Our target was a toxin from Cytophagales, with this sequence: MTKYEMTKRAARDIEDIWDYTVSEWSLNQAEKYTDGLFWCFDSIADGGIEGKPVDHVRPGYKKASYGKHLIFFRVAVSGVIEIIRVLHSSMDIKSRLRDEH

The starting binder was a nanobody, or VHH: EVQLVESGGGVVQPGGSLRLSCAASGFDLSYGMNYWYRQAAGIERELIAYIWISGTTYYVDSVKGRFTISRDNSENTMYLQMNSLRAEDTGLYYCARQGLKIRKSPDTVDSRKHWGQGTLVTVSS

Modelled complex:
């Protein structure tokens, strides 16, 4: 049983990563990379990846790394892991997490 | 249970057309990324086309302009229209789907890629 869900913005982030990877590398690389992202989401939900607190950016948020991206997530009141954003590690994380969603 | 079943494969002459179907059950195709792959003998399975949740489509150069991917949400079925077929298009064609577990979405399964069994296309004179 899966214990995670994602925001619409995180889903958009994943499609953007796919599109970028296809345009800059290959379809095969996009496939491999996104499979790895989904594996990471499952691992976060199963407790295999704890993540690091980023309370200074947003209280209650944690981050985990995959490749060149950071996965931002939180534990909802229900106990379900919520994947908030998937951002390239070079981005201005603070401004990107300030959105009103 | 989650299932994808391909159909429509067969033997066709060069220049001919085939329409492949991928019938889905256990989930809603419109809430995921949907793919067509093919595998020629002795070669790794390759992604040839996909359609995103938004309806945006993509094709590899070798099939661009000849193949069209589409989705019929009322039948929960994806199609691959293959025109101007060539001998090098011969292979086993698979559909695949990867669901996105978007919160408050009515139909999210798991994030794993699910595969059909494949349907054989032979282009032979």
């Amino acid at each position: 049983m899966t214990k995670y869900e994602m925001t619409k913005r995180a889903a958009r982030d994943i499609e953007d990563i796919w599109d970028y990877t296809v345009s800059e590398w290959s379809l095969n690389q996009a496939e491999k990379y996104t499979d790895g992202l989904f594996w990471c989401f499952d691992s976060i939900a199963d407790g295999g990846i704890e993540g690091k607190p980023v309370d200074h950016v947003r209280p209650g948020y944690k981050k985990a790394s995959y490749g060149k991206h950071l996965i931002f997530f939180r534990v909802a009141v229900s106990g379900v892991i919520e994947i908030i954003r998937v951002l390239h590690s070079s981005m201005d994380i603070k401004s990107r997490l300030r959105d009103e969603h | 249970e989650v299932q994808l079943v391909e159909s429509g494969g067969g033997v066709v002459q060069p220049g001919g057309s085939l329409r492949l179907s991928c019938a889905a059950s256990g989930f809603d195709l419109s809430y995921g990324m949907n793919y067509w792959y093919r595998q020629a003998a002795g070669i790794e399975r390759e992604l040839i086309a996909y359609i995103w949740i938004s309806g945006t489509t993509y094709y590899v150069d070798s099939v661009k302009g000849r193949f069209t991917i589409s989705r019929d949400n009322s039948e929960n079925t994806m199609y691959l229209q293959m025109n101007s077929l060539r001998a090098e298009d011969t292979g086993l064609y698979y559909c695949a789907r990867q669901g996105l577990k978007i919160r408050k979405s009515p139909d999210t399964v798991d994030s794993r890629k699910h595969w059909g069994q494949g349907t054989l296309v032979t282009v032979s004179s």

Residues are numbered sequentially along each chain, with no antibody numbering scheme. The site on the toxin had a helical part, where W18 and F38 lay among the acidic E15, D19, E31 and D35, and a strand part that included Y4, E5 and M6.

At the start, the binder's Y35, L47, Y50 and W52 gathered around target W18, and its framework Y37 hydrogen-bonded to target E31. CDR3 covered target F38 and paired its backbone with that of target M6. All structures and binding outcomes here were computed, and none was tested by experiment. Each variant was built on, and compared with, the best design so far, which I'll call the reference.

We began in CDR3 with K113->A, at a lysine that formed a salt bridge with target E31. The variant ranked lower, and the reference stayed. It could not be placed reliably on the toxin, so there were no new contacts to read. Losing a positive charge beside an acidic surface was a plausible cause.

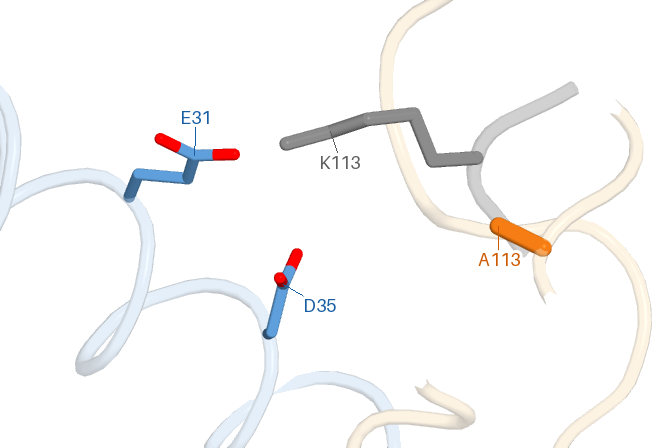
K113->A near target E31 and D35, with the variant laid onto the earlier pose, the old side chain gray, the new one orange and target residues blue. These views use one predicted model apiece and draw its polar contacts as dashes; the text goes by what most predictions agree on, which may be fewer bonds.

In CDR2, W52->S replaced a tryptophan that rested against target E15 and W18. This was predicted to boost binding greatly, and the variant became the reference. The serine only grazed target E15, but the interface shifted around it. The backbone of binder S54 hydrogen-bonded to target E15, while binder M33 and L47 reached target W18 and E31, respectively. In exchange, binder Y50 lost its hydrogen bond to target W18 and its packing with target L27, and binder K101 left target Y4. The bulky ring had probably kept its neighbors from settling against the helices.

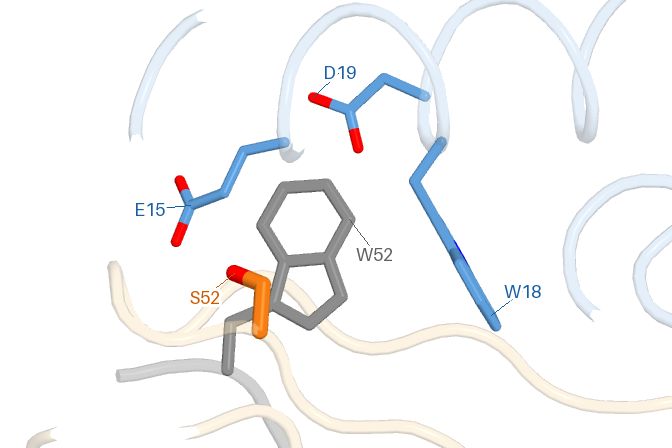
W52->S beside target E15, W18 and D19.

Further along CDR2, T56->R put a long, positive side chain where threonine had made no lasting contact. Predicted affinity was about the same, so threonine stayed. The arginine did reach target D19 and form a salt bridge. Perhaps the cost of immobilizing it and stripping away its water cancelled the attraction.

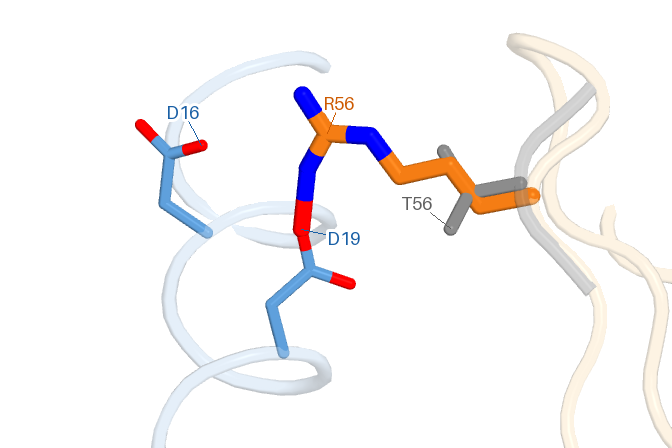
T56->R with target D16 and D19.

The mutation S54->T added a methyl group to a CDR2 serine that hydrogen-bonded to target E15 through both backbone and side chain. The ranking hardly moved, and the reference was kept. Threonine preserved those bonds and added some packing against the glutamate, suggesting that either small hydroxyl residue could do the job.

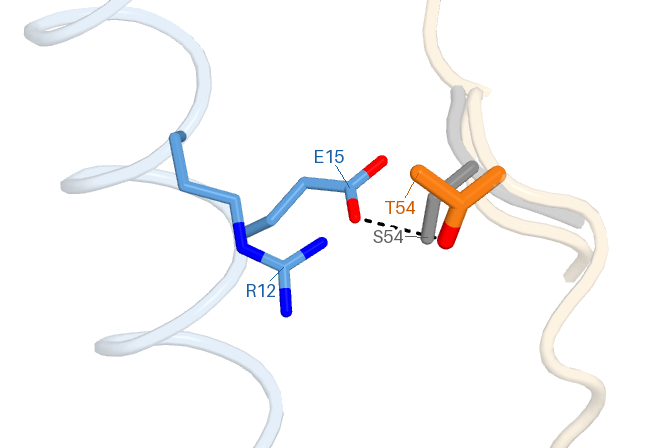
S54->T with target R12 and E15.

Y50->F removed the hydroxyl from a CDR2 tyrosine that leaned on target W18. This variant ranked about level and was not carried forward. Phenylalanine made the same contact, although binder M33 slipped away from target F38. The tyrosine had already lost its hydrogen bond with W52->S, so its hydroxyl probably had little left to contribute.

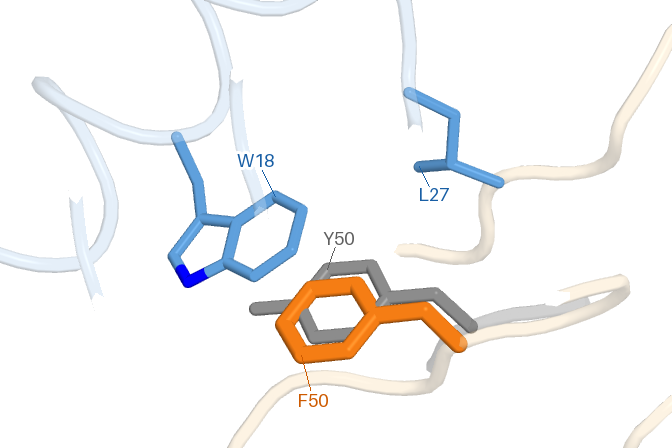
Y50->F near target W18 and L27.

With S52->Y, a ring took the place of the serine that lightly brushed target E15. Predicted affinity was lower, and serine remained. The tyrosine packed against target E15 and hydrogen-bonded to the backbone of target A11 and E15, and binder Y58 gained contact with target L27. However, binder S54 lost its backbone bond to target E15. Both tryptophan and tyrosine had now trailed serine, which suggested that bulk here disturbed the seating of the loop.

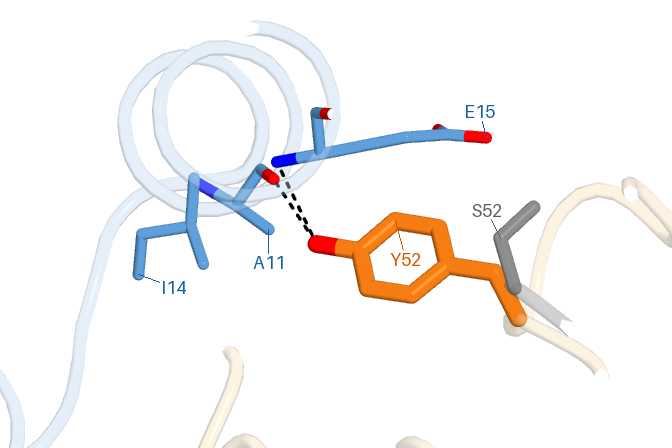
S52->Y beside target A11, I14 and E15.

Back in CDR3, Q98->R changed a glutamine that lay against target F38. The variant ranked higher and took over as the reference. Arginine kept that packing and added a salt bridge with target D35. Its long stem could rest on the aromatic ring while its tip met the acid. Unlike position 56, this position was already seated in the interface, which may explain why the charge paid off.

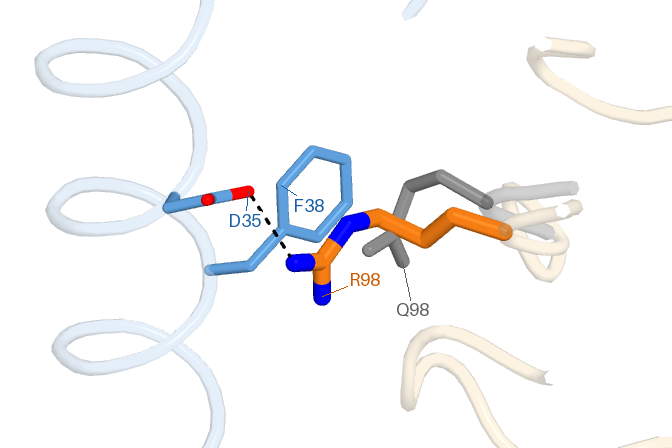
Q98->R with target D35 and F38.

Nearby, L100->V shortened a leucine that touched target M6 and F38. Predicted binding was essentially unchanged, and leucine was retained. Valine still reached both partners, though binder M33 and Y35 lost their packing with target W18. This hydrophobic patch appeared to accept either branched side chain.

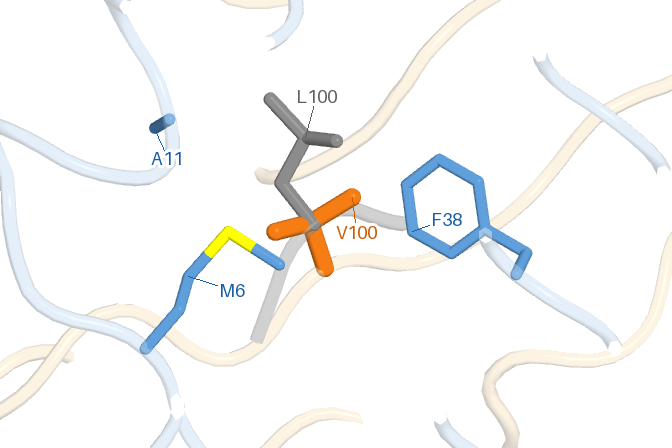
L100->V among target M6, A11 and F38.

Y50->W enlarged the CDR2 ring that sat against target W18. The mutation was predicted to diminish binding and was dropped. Tryptophan kept the contact, extended to target V22 and hydrogen-bonded to target D19, but binder S54 lost a hydrogen bond to target E15. Since phenylalanine had been tolerated, the likely trouble was size, with the larger ring nudging the loop out of place.

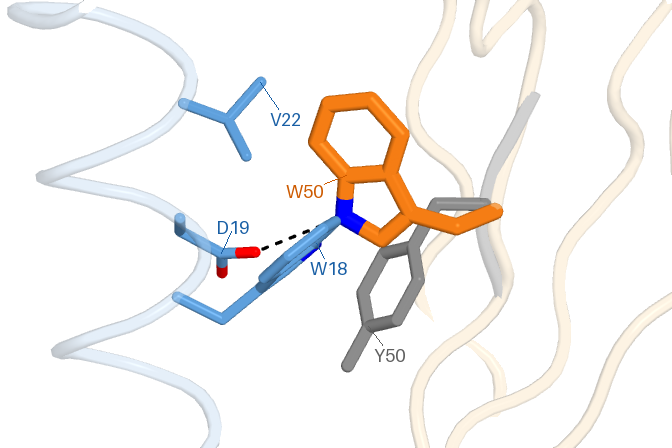
Y50->W with target W18, D19 and V22, the old binder laid onto the new pose.

T108->H altered a CDR3 threonine that had no stable partner on the toxin. The variant ranked alongside the reference, which stood. Histidine found no partner either, and although binder S111 gained packing with target F38, position 108 itself seemed to lie outside the working interface.

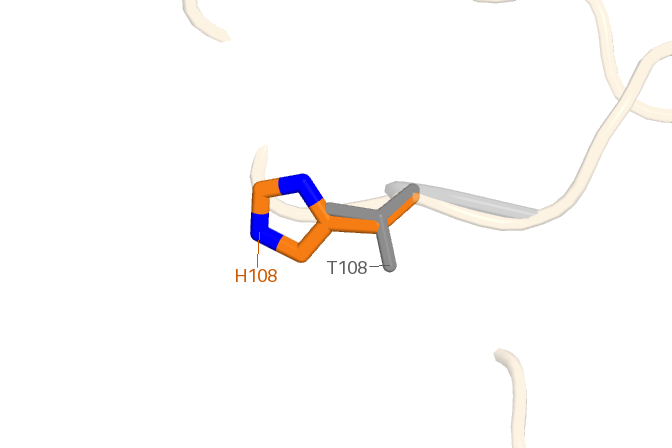
T108->H, with no target residue close enough to be drawn.

Then came Y58->S in CDR2. In the reference, this tyrosine spread across target W18, D19, V22 and L27 and hydrogen-bonded to the aspartate. Predicted affinity was higher, and the mutation joined W52->S + Q98->R in the reference. Serine kept the contact with target V22 and formed a hydrogen bond to target W18. A short polar group apparently suited the edge of that tryptophan better than a broad ring did, even though it touched less of the toxin.

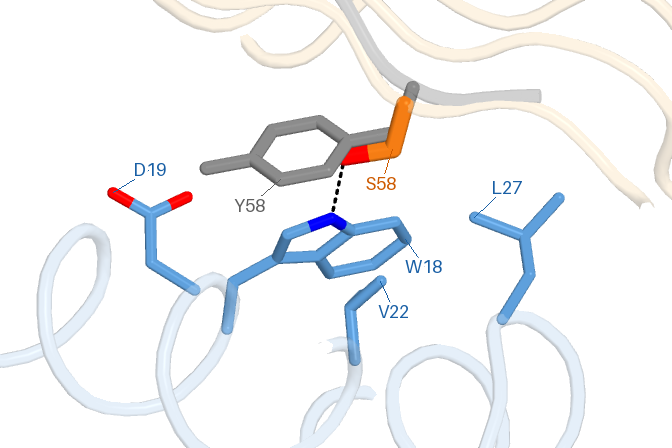
Y58->S beside target W18, D19, V22 and L27.

In CDR1, D28->R reversed the charge of an aspartate that made no persistent contact with the target. Predicted binding held steady, and the aspartate stayed. Arginine was no more engaged, so positive charge away from the interface seemed to offer little, even against an acidic site.

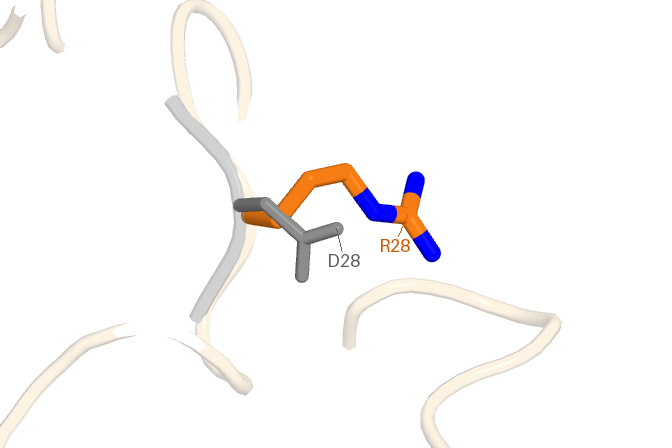
D28->R, with no target residue near enough to show.

Also in CDR1, Y35->R exchanged a tyrosine that pressed on target W18 for a charged side chain. This variant ranked lower and was set aside. Arginine still touched the tryptophan and made a salt bridge with target E31, while binder M33, I53 and L100 picked up packing elsewhere. Yet binder S52 and S54 lost their hydrogen bonds to target E15, and binder S58 lost its bond to target W18. The additions probably could not repay the disruption of that serine network.

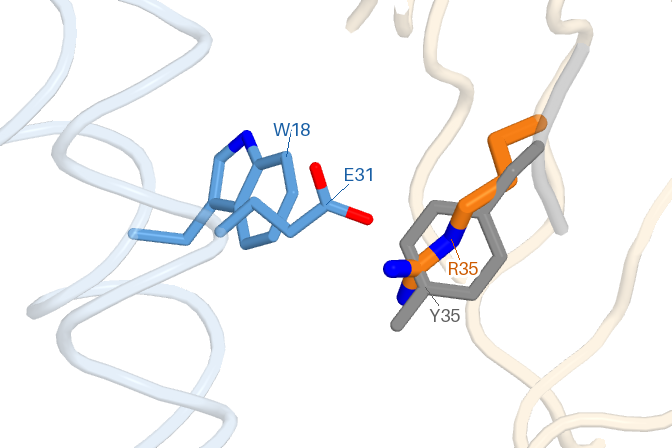
Y35->R with target W18 and E31.

Y50->F came up again, now with R98 and S58 in the binder and the tyrosine still resting on target W18. Predicted affinity was much the same, and tyrosine was kept. Phenylalanine held the same contact, which supported the idea that the ring mattered more than the hydroxyl in both backgrounds.

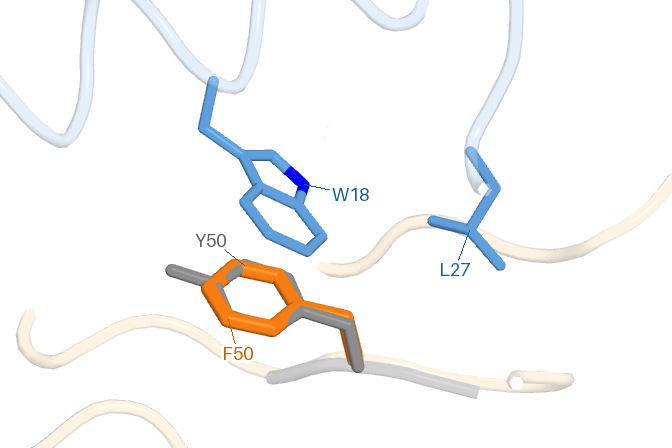
Y50->F beside target W18 and L27.

R103->W changed a CDR3 arginine with mixed surroundings. It packed against target E5 and E82, formed a salt bridge with the latter and shared a backbone hydrogen bond with target M6, but it also sat near the positive target R74. The ranking showed no real change, and arginine remained. Tryptophan kept the backbone bond and the packing with target E5. Losing an attraction and a repulsion together may have balanced out.

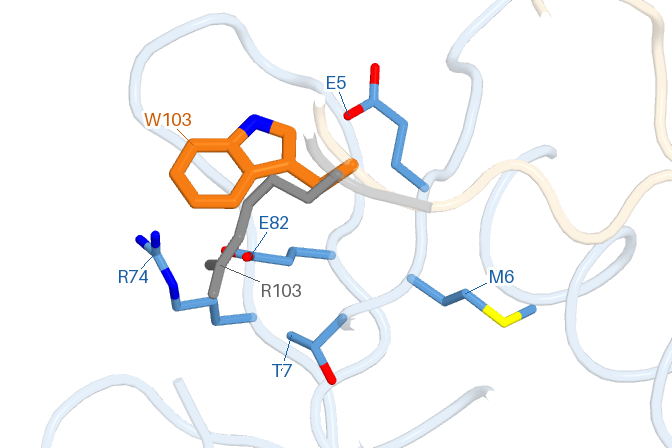
R103->W among target E5, M6, T7, R74 and E82.

S58->F replaced the CDR2 serine that hydrogen-bonded to target W18 and touched target V22. The change was predicted to diminish binding, so the reference held. Phenylalanine lay against target W18, D19 and V22 but had no hydroxyl for the hydrogen bond. Tyrosine had a hydroxyl and also ranked below serine, so the advantage probably came from holding that group on a short side chain.

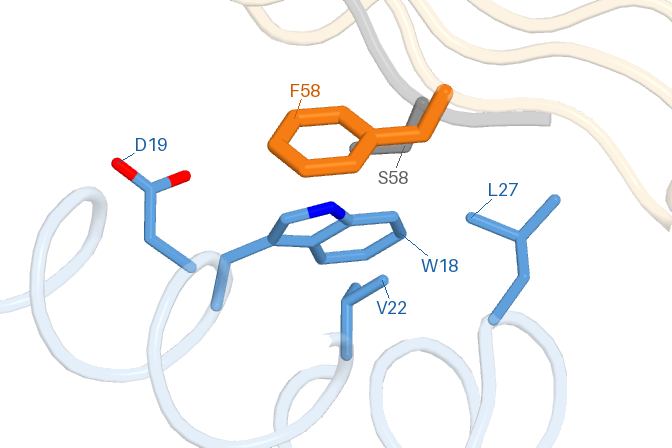
S58->F with target W18, D19, V22 and L27.

K101->L removed the charge from a CDR3 lysine that packed against target Y4 and bonded, backbone to backbone, with target M6. The variant ranked about equal and was not adopted. Leucine preserved both interactions, presumably because neither needed the lysine's charged tip.

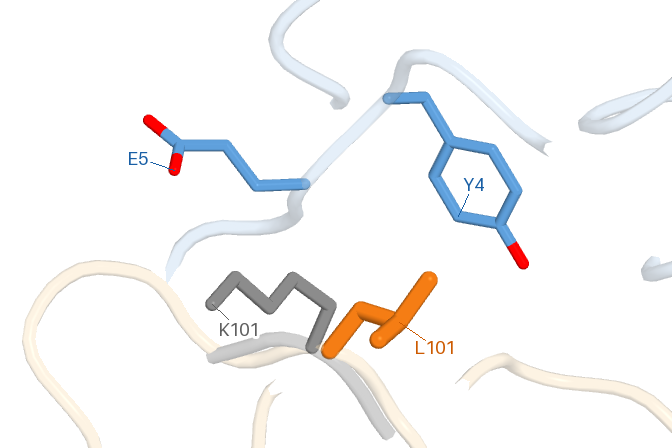
K101->L near target Y4 and E5.

The best design overall therefore carried W52->S + Y58->S + Q98->R. It ranked far higher than the start, and its interface was predicted with confidence.

Its sequence was: EVQLVESGGGVVQPGGSLRLSCAASGFDLSYGMNYWYRQAAGIERELIAYISISGTTSYVDSVKGRFTISRDNSENTMYLQMNSLRAEDTGLYYCARRGLKIRKSPDTVDSRKHWGQGTLVTVSS

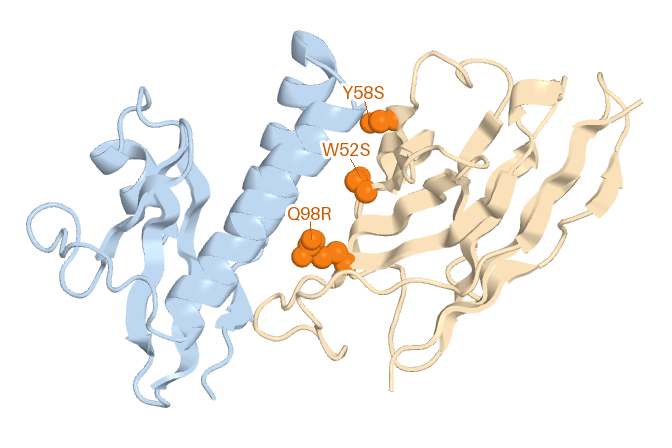
The whole final complex, with the target pale blue, the binder pale orange and the side chains of W52->S + Y58->S + Q98->R as orange spheres.

So what did this target want from a binder? The predictions favored hydrophobic cover for target W18, supplied by binder M33, Y35, L47 and Y50, with phenylalanine serving about as well at 50. Beside that cover, they favored small hydroxyl residues in CDR2: serine at 52 and serine or threonine at 54 to meet target E15, and serine at 58 to meet target W18. In CDR3, they favored long positive side chains at 98 and 113, facing target D35 and E31, the latter also held by binder Y37. Leucine or valine at binder position 100 covered target M6 and F38, while binder positions 101 and 103 paired with the target strand through their backbones and tolerated the side chains tried.

The predictions argued against aromatic rings at binder positions 52 and 58, tryptophan at 50, arginine at 35 and trimming lysine 113 to alanine. Mutations at 28, 56 and 108 brought no clear gain. Above all, they argued against adding contacts at the expense of the hydrogen bonds that seated CDR2 against target E15 and W18.